Designing a nanobody against a YchJ-like protein

A tryptophan on a helix is the landmark of our site, which spans several helices and a sheet rich in aromatic residues and glutamates. The target is a YchJ-like middle NTF2-like domain-containing protein from Bacteroidota.

Here is its sequence: MNCYCGSLKPYKNCCEIAHNQLAQVKTAEQLMRSRYSAFVLANGDYLMESHHSSTRPIKEKKAITNWAKSVQWIKLEVLETSKGKEQDNEGTVTFNAYFYENGNVEVIHEKSAFIKENNTWKYLGYSK

And here is our starting nanobody: EVKLVESGGGLVQPGGSLRLSCAASGRIFSIGGMGWYRQTPGKQRDLVAGITSSGSTNYGDSVKGRFTISRDNTKNTVYLQMNSLKPEDTAVYYCAARVFLSFGLPPEYYWGQGTQVTVSS

This is the structural model for those sequences.
């Protein structure tokens, strides 16, 4: 079974590594792919843990999880990255996330900002 | 705060045309589906037309062939071109958008305040 994030590796050898241990994530792109897979799996705990503490939406955990369950995820398309390599402390990933909602295809397009917190990659929010 | 502001409503004769606009403003990260709904007094809001972020469109049966929805993602604006207007099209037209403030937050539906369209002789 290929990973949900589109990496062509089995989930066990891709995003499951991150889901079991966030500290194993080495790049911002890996974090983005693991967060997309967490949306597909409605893994709210991972979405909170992988979110930077300054922007983490703890009060919205259940709402995010319920929304993720309510749609049919199609694919993730990583378009561009800037910095975000293992040696960097910050980076961006621009992506399209496709899903069915109420019989319609929707696309989320975001340039996401990532930054290290205690030497661990975290999602910060959108970047302009 | 996100706001949706409709414009372009008014009074028009049967057979006429109007173009509605709805601009979304505020701290917006991404807008998914956008659409137009209409409501007459005492009734529920009915879907008129919807458009996904990828451009796919959906129309209510009573407006197919007469109304066209479009969007300009650079301006966060959705348009409704209404042709061959009938008295039955008289209603308050509301813009709606599914707004993502961040991919890490749940999306929400936002509604405009509405714009009146009146079709009469």
């Amino acid at each position: 079974m290929n990973c949900y994030c589109g990496s062509l590796k089995p989930y066990k050898n891709c995003c499951e590594i991150a889901h079991n241990q966030l500290a194993q994530v080495k790049t911002a792109e890996q974090l983005m792919r693991s967060r997309y897979s967490a949306f597909v799996l409605a893994n709210g705990d991972y979405l909170m843990e992988s979110h930077h503490s300054s922007t983490r939406p703890i009060k919205e955990k259940k709402a995010i999880t319920n929304w993720a369950k309510s749609v049919q995820w199609i694919k993730l398309e990583v378009l561009e990255t800037s910095k975000g390599k293992e040696q960097d402390n910050e980076g961006t990933v621009t992506f399209n996330a496709y899903f069915y909602e109420n019989g319609n295809v929707e696309v989320i397009h975001e340039k996401s900002a990532f930054i290290k917190e205690n030497n661990t990659w975290k999602y910060l929010g959108y970047s302009k | 705060e996100v706001k949706l502001v409709e414009s372009g409503g008014g009074l028009v004769q049967p057979g006429g045309s109007l173009r509605l606009s709805c601009a979304a403003s505020g701290r917006i990260f991404s807008i998914g589906g956008m659409g137009w709904y209409r409501q007459t007094p005492g009734k529920q809001r009915d879907l008129v037309a919807g458009i996904t972020s990828s451009g796919s469109t959906n129309y209510g049966d009573s407006v197919k062939g007469r109304f066209t929805i479009s969007r300009d993602n650079t301006k966060n604006t959705v348009y409704l071109q209404m042709n061959s207007l009938k008295p039955e099209d008289t209603a308050v037209y509301y813009c709606a958008a599914r707004v993502f403030l961040s991919f890490g937050l749940p999306p929400e539906y936002y509604w405009g305040q509405g714009t009146q369209v009146t079709v009469s002789s």

Every structure and outcome here is computed from modelled interfaces, and none is measured. Residues are numbered sequentially along each chain, and mutations are always in the binder. We call the best design so far the baseline.

We begin with Phe103→Val in CDR3, which in silico should lower affinity. Neither version settles into a reliable pose, so contacts cannot tell us why. We keep the starting design.

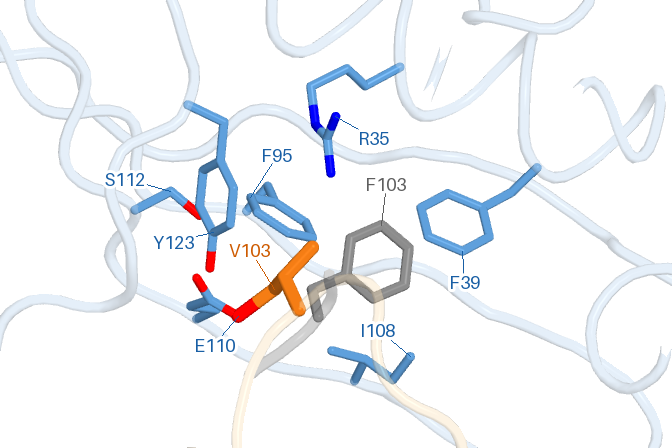
Phe103→Val, with the old side chain gray, the new one orange, and target residues including Phe39, Phe95 and Tyr123 blue. Throughout, dashed lines are the polar contacts of just the one model drawn; only those that persist from model to model count as bonds in the text.

With Ser53→Lys in CDR2 and Pro107→Phe in CDR3, predicted binding worsens. The pose is still uncertain, and we cannot divide the blame, so both are dropped.

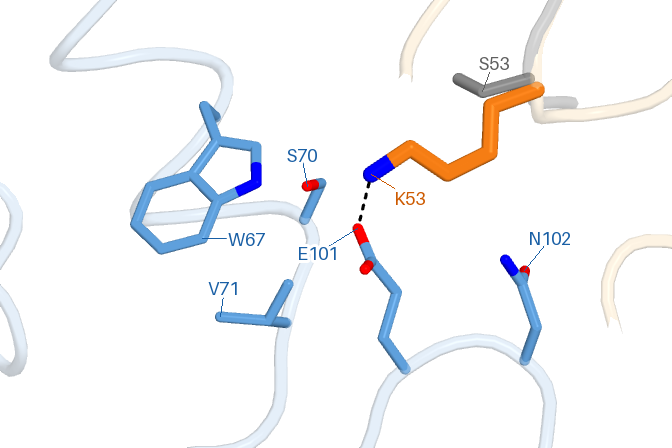
Ser53→Lys near target Trp67, Glu101 and Asn102, with the old binder overlaid on the new pose.

Round three sets Phe100→Tyr in CDR3 against the baseline, and the prediction is stronger binding. A credible pose now appears. The tyrosine ring lies against target Trp67, Phe99 and Ile108, and the residue hydrogen bonds to Glu101. The added hydroxyl plausibly suits a spot where a greasy patch meets an acid. We carry Tyr100 forward.

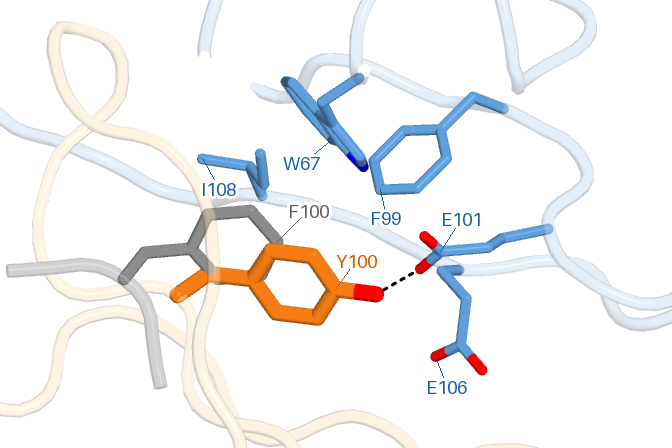
Phe100→Tyr among target Trp67, Phe99, Glu101 and Ile108.

The Ser53→Arg variant is predicted to engage the target about as strongly as the baseline. Serine hydrogen bonds to target Glu106, whereas arginine only grazes Glu106 and Val107, forming no salt bridge despite its charge. Binder Ser30 also loses its bond to the target's His109 backbone. Why these losses cost so little is unclear. Serine stays.

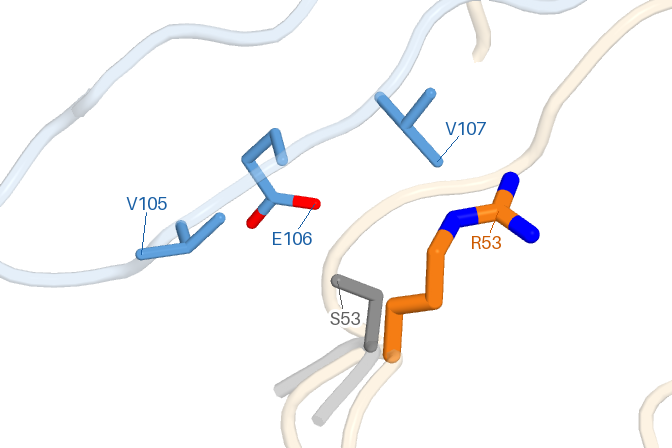
Ser53→Arg beside target Val105, Glu106 and Val107.

For Phe29→Asn in CDR1, modelled binding improves. Phenylalanine rests on target Tyr126. Asparagine keeps that contact and adds packing and a hydrogen bond with Glu110, though the bond from binder Ser30 to target His109 goes. A small amide seems better matched to this partly polar surface, and Asn29 joins the baseline.

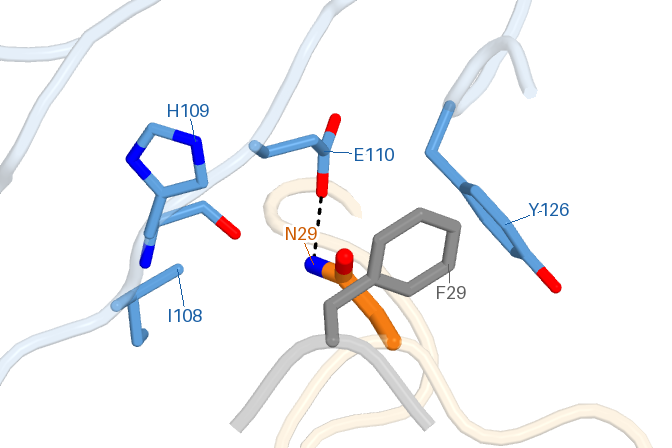
Phe29→Asn with target His109, Glu110 and Tyr126.

Ile28→Phe and Gly33→Pro, both in CDR1, make the nanobody bind far better in the prediction. Position 28 goes from brushing target Tyr126 to bonding with it through the binder's backbone. Proline settles against target Glu106, which glycine hardly reached, and may also stiffen the loop.

Elsewhere, the backbone of binder Phe103 gains a hydrogen bond to target Tyr123, while its contact with Tyr36 goes. Binder Asn29 and Tyr100 lose their bonds to target Glu110 and Glu101, so those bonds appear dispensable. We cannot credit either mutation alone, and we keep both.

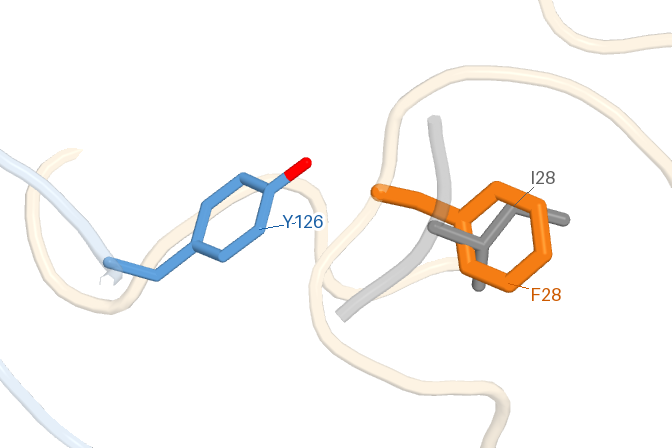
Ile28→Phe next to target Tyr126.

Round seven is the reversal Asn29→Phe, which by computation should lower affinity sharply. In this baseline, Asn29 hydrogen bonds to the backbone of target His109. Phenylalanine still lies against Glu110 and Tyr126, but its ring cannot make that bond, and binder Phe28 loses its bond to Tyr126. Earlier contacts of binder Ser30, Tyr100 and Phe103 return without compensating. The amide probably helps position CDR1, and we retain it.

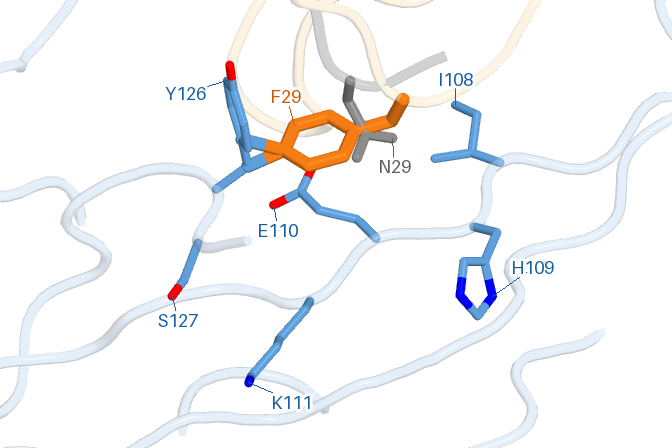
Asn29→Phe near target His109, Glu110 and Tyr126.

Predicted binding with Asn29→Thr and Ser53→Asn worsens. Threonine preserves the packing but misses the target's His109 backbone, and Asn53 gives up serine's hydrogen bonds to target Glu106. The bond from binder Phe103 to target Tyr123 also goes, although binder Arg27 and Tyr100 gain contacts. Polarity without the matching geometry may be insufficient. Neither mutation is kept.

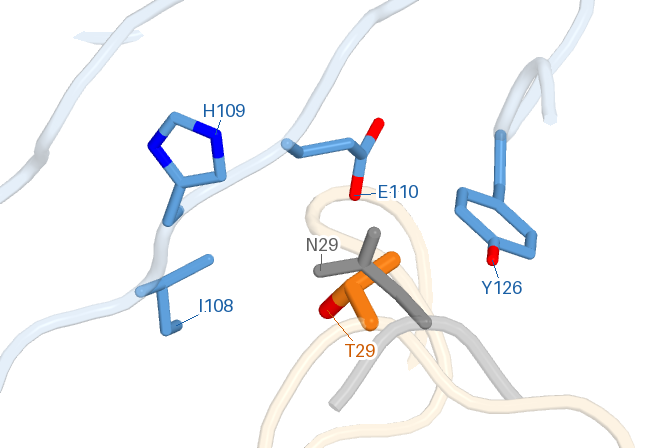
Asn29→Thr beside target Ile108, His109, Glu110 and Tyr126.

Now compare Ser102→Lys in CDR3 with the baseline: computed binding is much weaker. Serine sits lightly by target Glu110, Tyr123 and Tyr126. Lysine presses against Tyr126, while binder Asn29 loses that same contact and binder Pro106 leaves target Glu60. The long side chain may crowd its neighbours, outweighing contacts regained by binder Tyr100 and Phe103. We stay with serine.

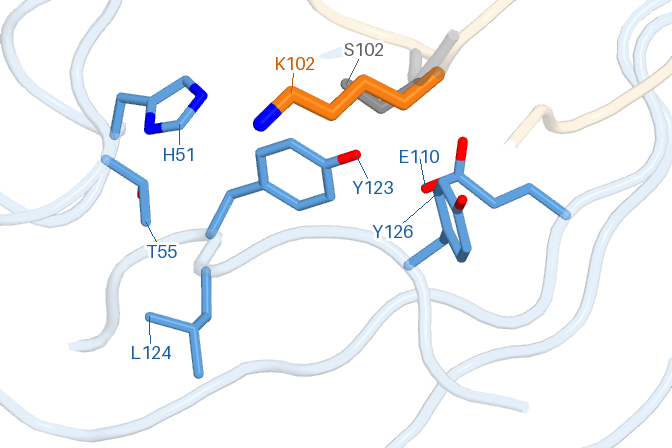
Ser102→Lys among target Glu110, Tyr123 and Tyr126.

The variant with Asn29→Phe and Tyr100→Phe is expected to engage the target far less strongly. The rings add packing, on target His109 and Trp67 respectively, but the hydrogen bonds from binder positions 28, 29 and 103 to target Tyr126, His109 and Tyr123 disappear. Since Asn29→Phe alone is already very costly, we learn little about the tyrosine hydroxyl. The baseline stands.

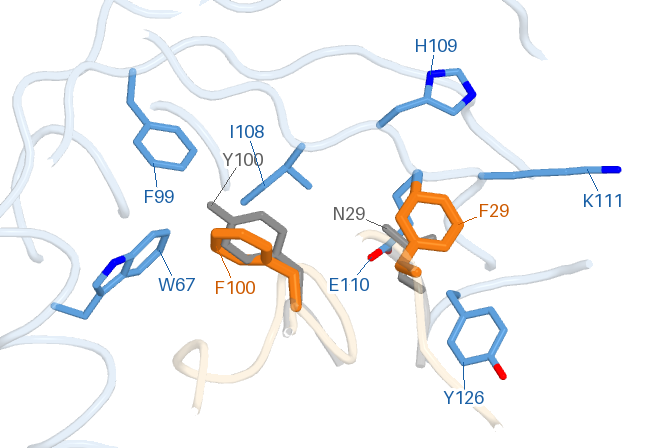
Asn29→Phe and Tyr100→Phe with target Trp67, Phe99, His109 and Tyr126.

For Thr52→Ser with Ser54→Leu in CDR2, modelled binding improves. Position 52 touches target Asn104 either way. Ser54 has no lasting partner, but leucine covers target Val105 and Val107, and binder Ser53 gains a hydrogen bond to the Val107 backbone. Burying those valines is a plausible explanation, though leucine is not tested alone. Both mutations enter the baseline.

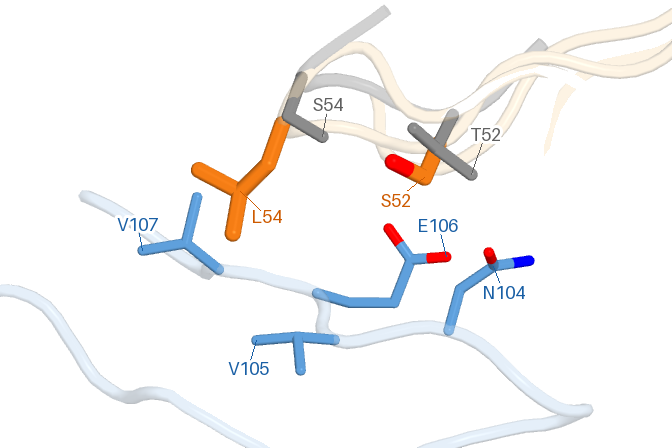
Thr52→Ser and Ser54→Leu along target Asn104, Val105, Glu106 and Val107.

Tyr100→Asn and Pro106→His in CDR3 are predicted to make the nanobody bind far worse. Asparagine keeps target Ile108 but loses Phe99. Histidine hydrogen bonds to target Glu60, where proline only packed, and adds Trp67 to the contacts with Ala63 and Ile64. Losing the aromatic ring, the proline's rigidity or both could outweigh those gains. We discard the pair.

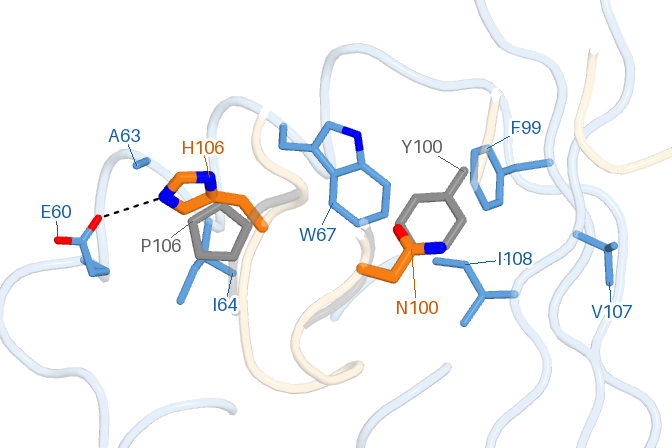
Pro106→His and Tyr100→Asn with target Glu60, Trp67, Phe99 and Ile108.

In silico, Pro33→Ile with Phe103→Leu should lower affinity greatly. Isoleucine trades proline's packing on target Glu106 for a backbone hydrogen bond. Phe103 fills a hydrophobic pocket of target Met32, Phe39, Trp73, Phe95, Ala97 and Ile108, whereas leucine meets Phe39, Trp67 and Phe95 and loses the backbone bond to Tyr123. Binder Ser53 also lets go of target Val107. Either mutation could be responsible, and neither is kept.

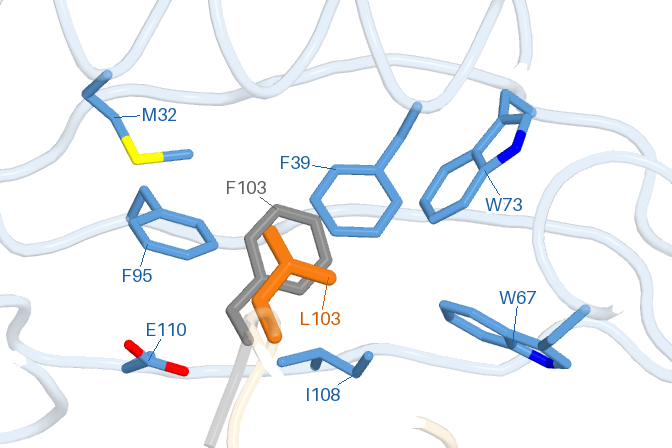
Phe103→Leu among target Met32, Phe39, Trp67, Trp73 and Phe95.

With Ser52→Met and Arg98→Phe, computed binding worsens. Methionine touches target Asn104 as serine does, but neighbouring Ser53 loses its bond to target Val107. In CDR3, phenylalanine replaces arginine's salt bridge to target Glu101 with simple packing. Leaving that acid without its countercharge may contribute, and the baseline is unchanged.

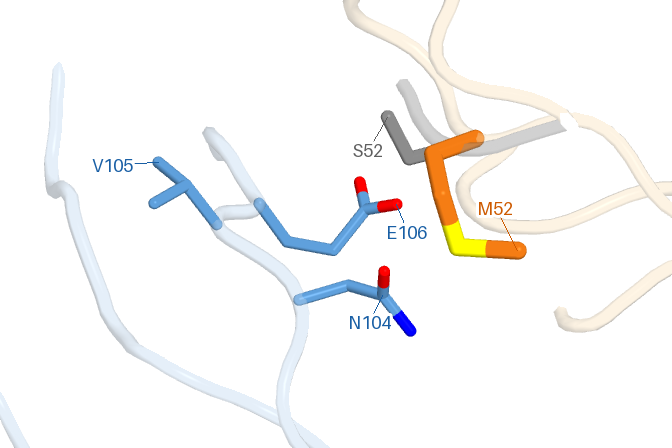
Ser52→Met beside target Asn104, Val105 and Glu106.

Set Ser52→Tyr and Gly104→Tyr against the baseline, and predicted binding is weaker. Tyr52 adds a hydrogen bond to target Asn104 and contact with Glu106. Tyr104 reaches target Arg35, Phe39, Leu47 and Tyr123, where glycine only skims the surface. Yet binder Phe28, Asn29 and Ser53 lose their bonds to target Tyr126, His109 and Val107, as CDR1 finds other backbone partners. The bulk seems to shift the binder, and we keep neither.

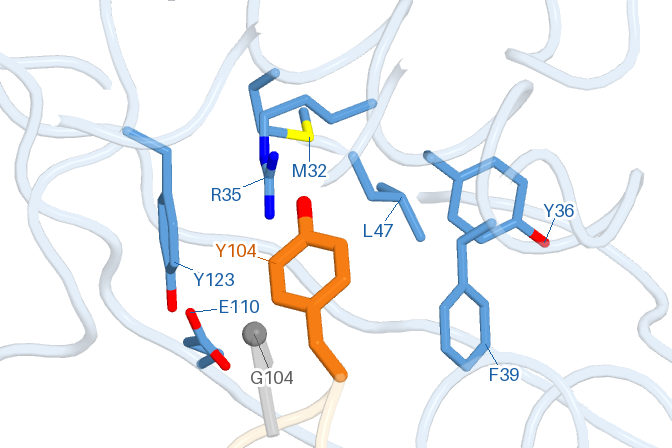
Gly104→Tyr among target Arg35, Phe39, Leu47 and Tyr123.

The Phe103→Ile variant engages the target about as strongly as the baseline in the model. Isoleucine loses target Met32, Trp73 and Ala97 but holds Phe39, Phe95 and Ile108. It also leans on Glu110 and Tyr123 and preserves the backbone hydrogen bonds to them, which may explain the tolerance. Phenylalanine stays.

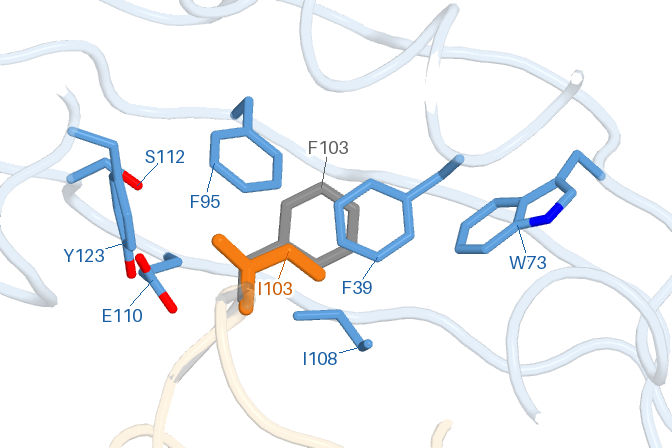
Phe103→Ile with target Phe39, Phe95, Ile108, Glu110 and Tyr123.

For Phe103→Val on this baseline, predicted binding persists about unchanged. Of the ring's packing partners, valine retains only target Phe95, but it too lies against Glu110 and Tyr123 with the backbone bonds intact. The same mutation hurts in round one, so a smaller residue may be acceptable only once the surrounding interface is established. We keep Phe103.

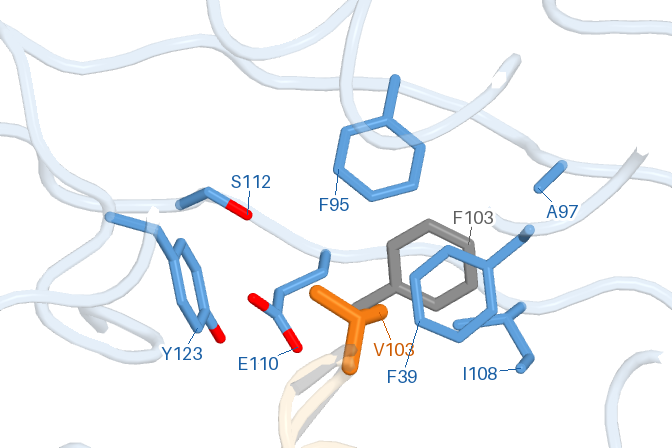
Phe103→Val with target Phe39, Phe95, Glu110 and Tyr123.

The best design is therefore the one from round eleven, carrying Ile28→Phe, Phe29→Asn, Gly33→Pro, Thr52→Ser, Ser54→Leu and Phe100→Tyr. It has a confidently modelled interface and is predicted to bind far better than the start.

Its sequence is: EVKLVESGGGLVQPGGSLRLSCAASGRFNSIGPMGWYRQTPGKQRDLVAGISSLGSTNYGDSVKGRFTISRDNTKNTVYLQMNSLKPEDTAVYYCAARVYLSFGLPPEYYWGQGTQVTVSS

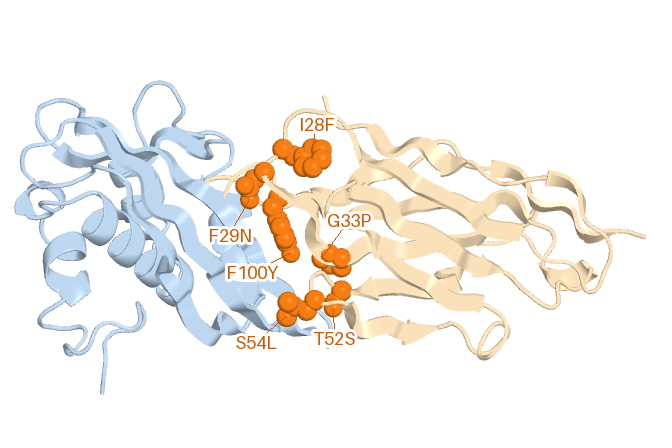
The final complex, with the target pale blue, the binder pale orange, and side chains that differ from the start as orange spheres.

So what does this target want? In CDR1, the predictions favor Asn29, bonded to the target's His109 backbone, along with Phe28 and Pro33 as a pair. In CDR2, they favor a small residue at 52 together with leucine at 54 over the target's valines, while Ser53 bonds to the same strand.

In CDR3, they favor Tyr100 against target Phe99 and Ile108, and a hydrophobic residue at 103 whose backbone reaches target Glu110 and Tyr123. Phenylalanine, isoleucine and valine all serve there in the finished interface. Arg98 at target Glu101 and Pro106 against the helix look worth keeping, though that evidence comes from paired mutations. The predictions argue against phenylalanine at 29, lysine at 102 and, less certainly, bulk at 52 and 104, where extra packing comes at the price of hydrogen bonds that appear to hold the loops in place.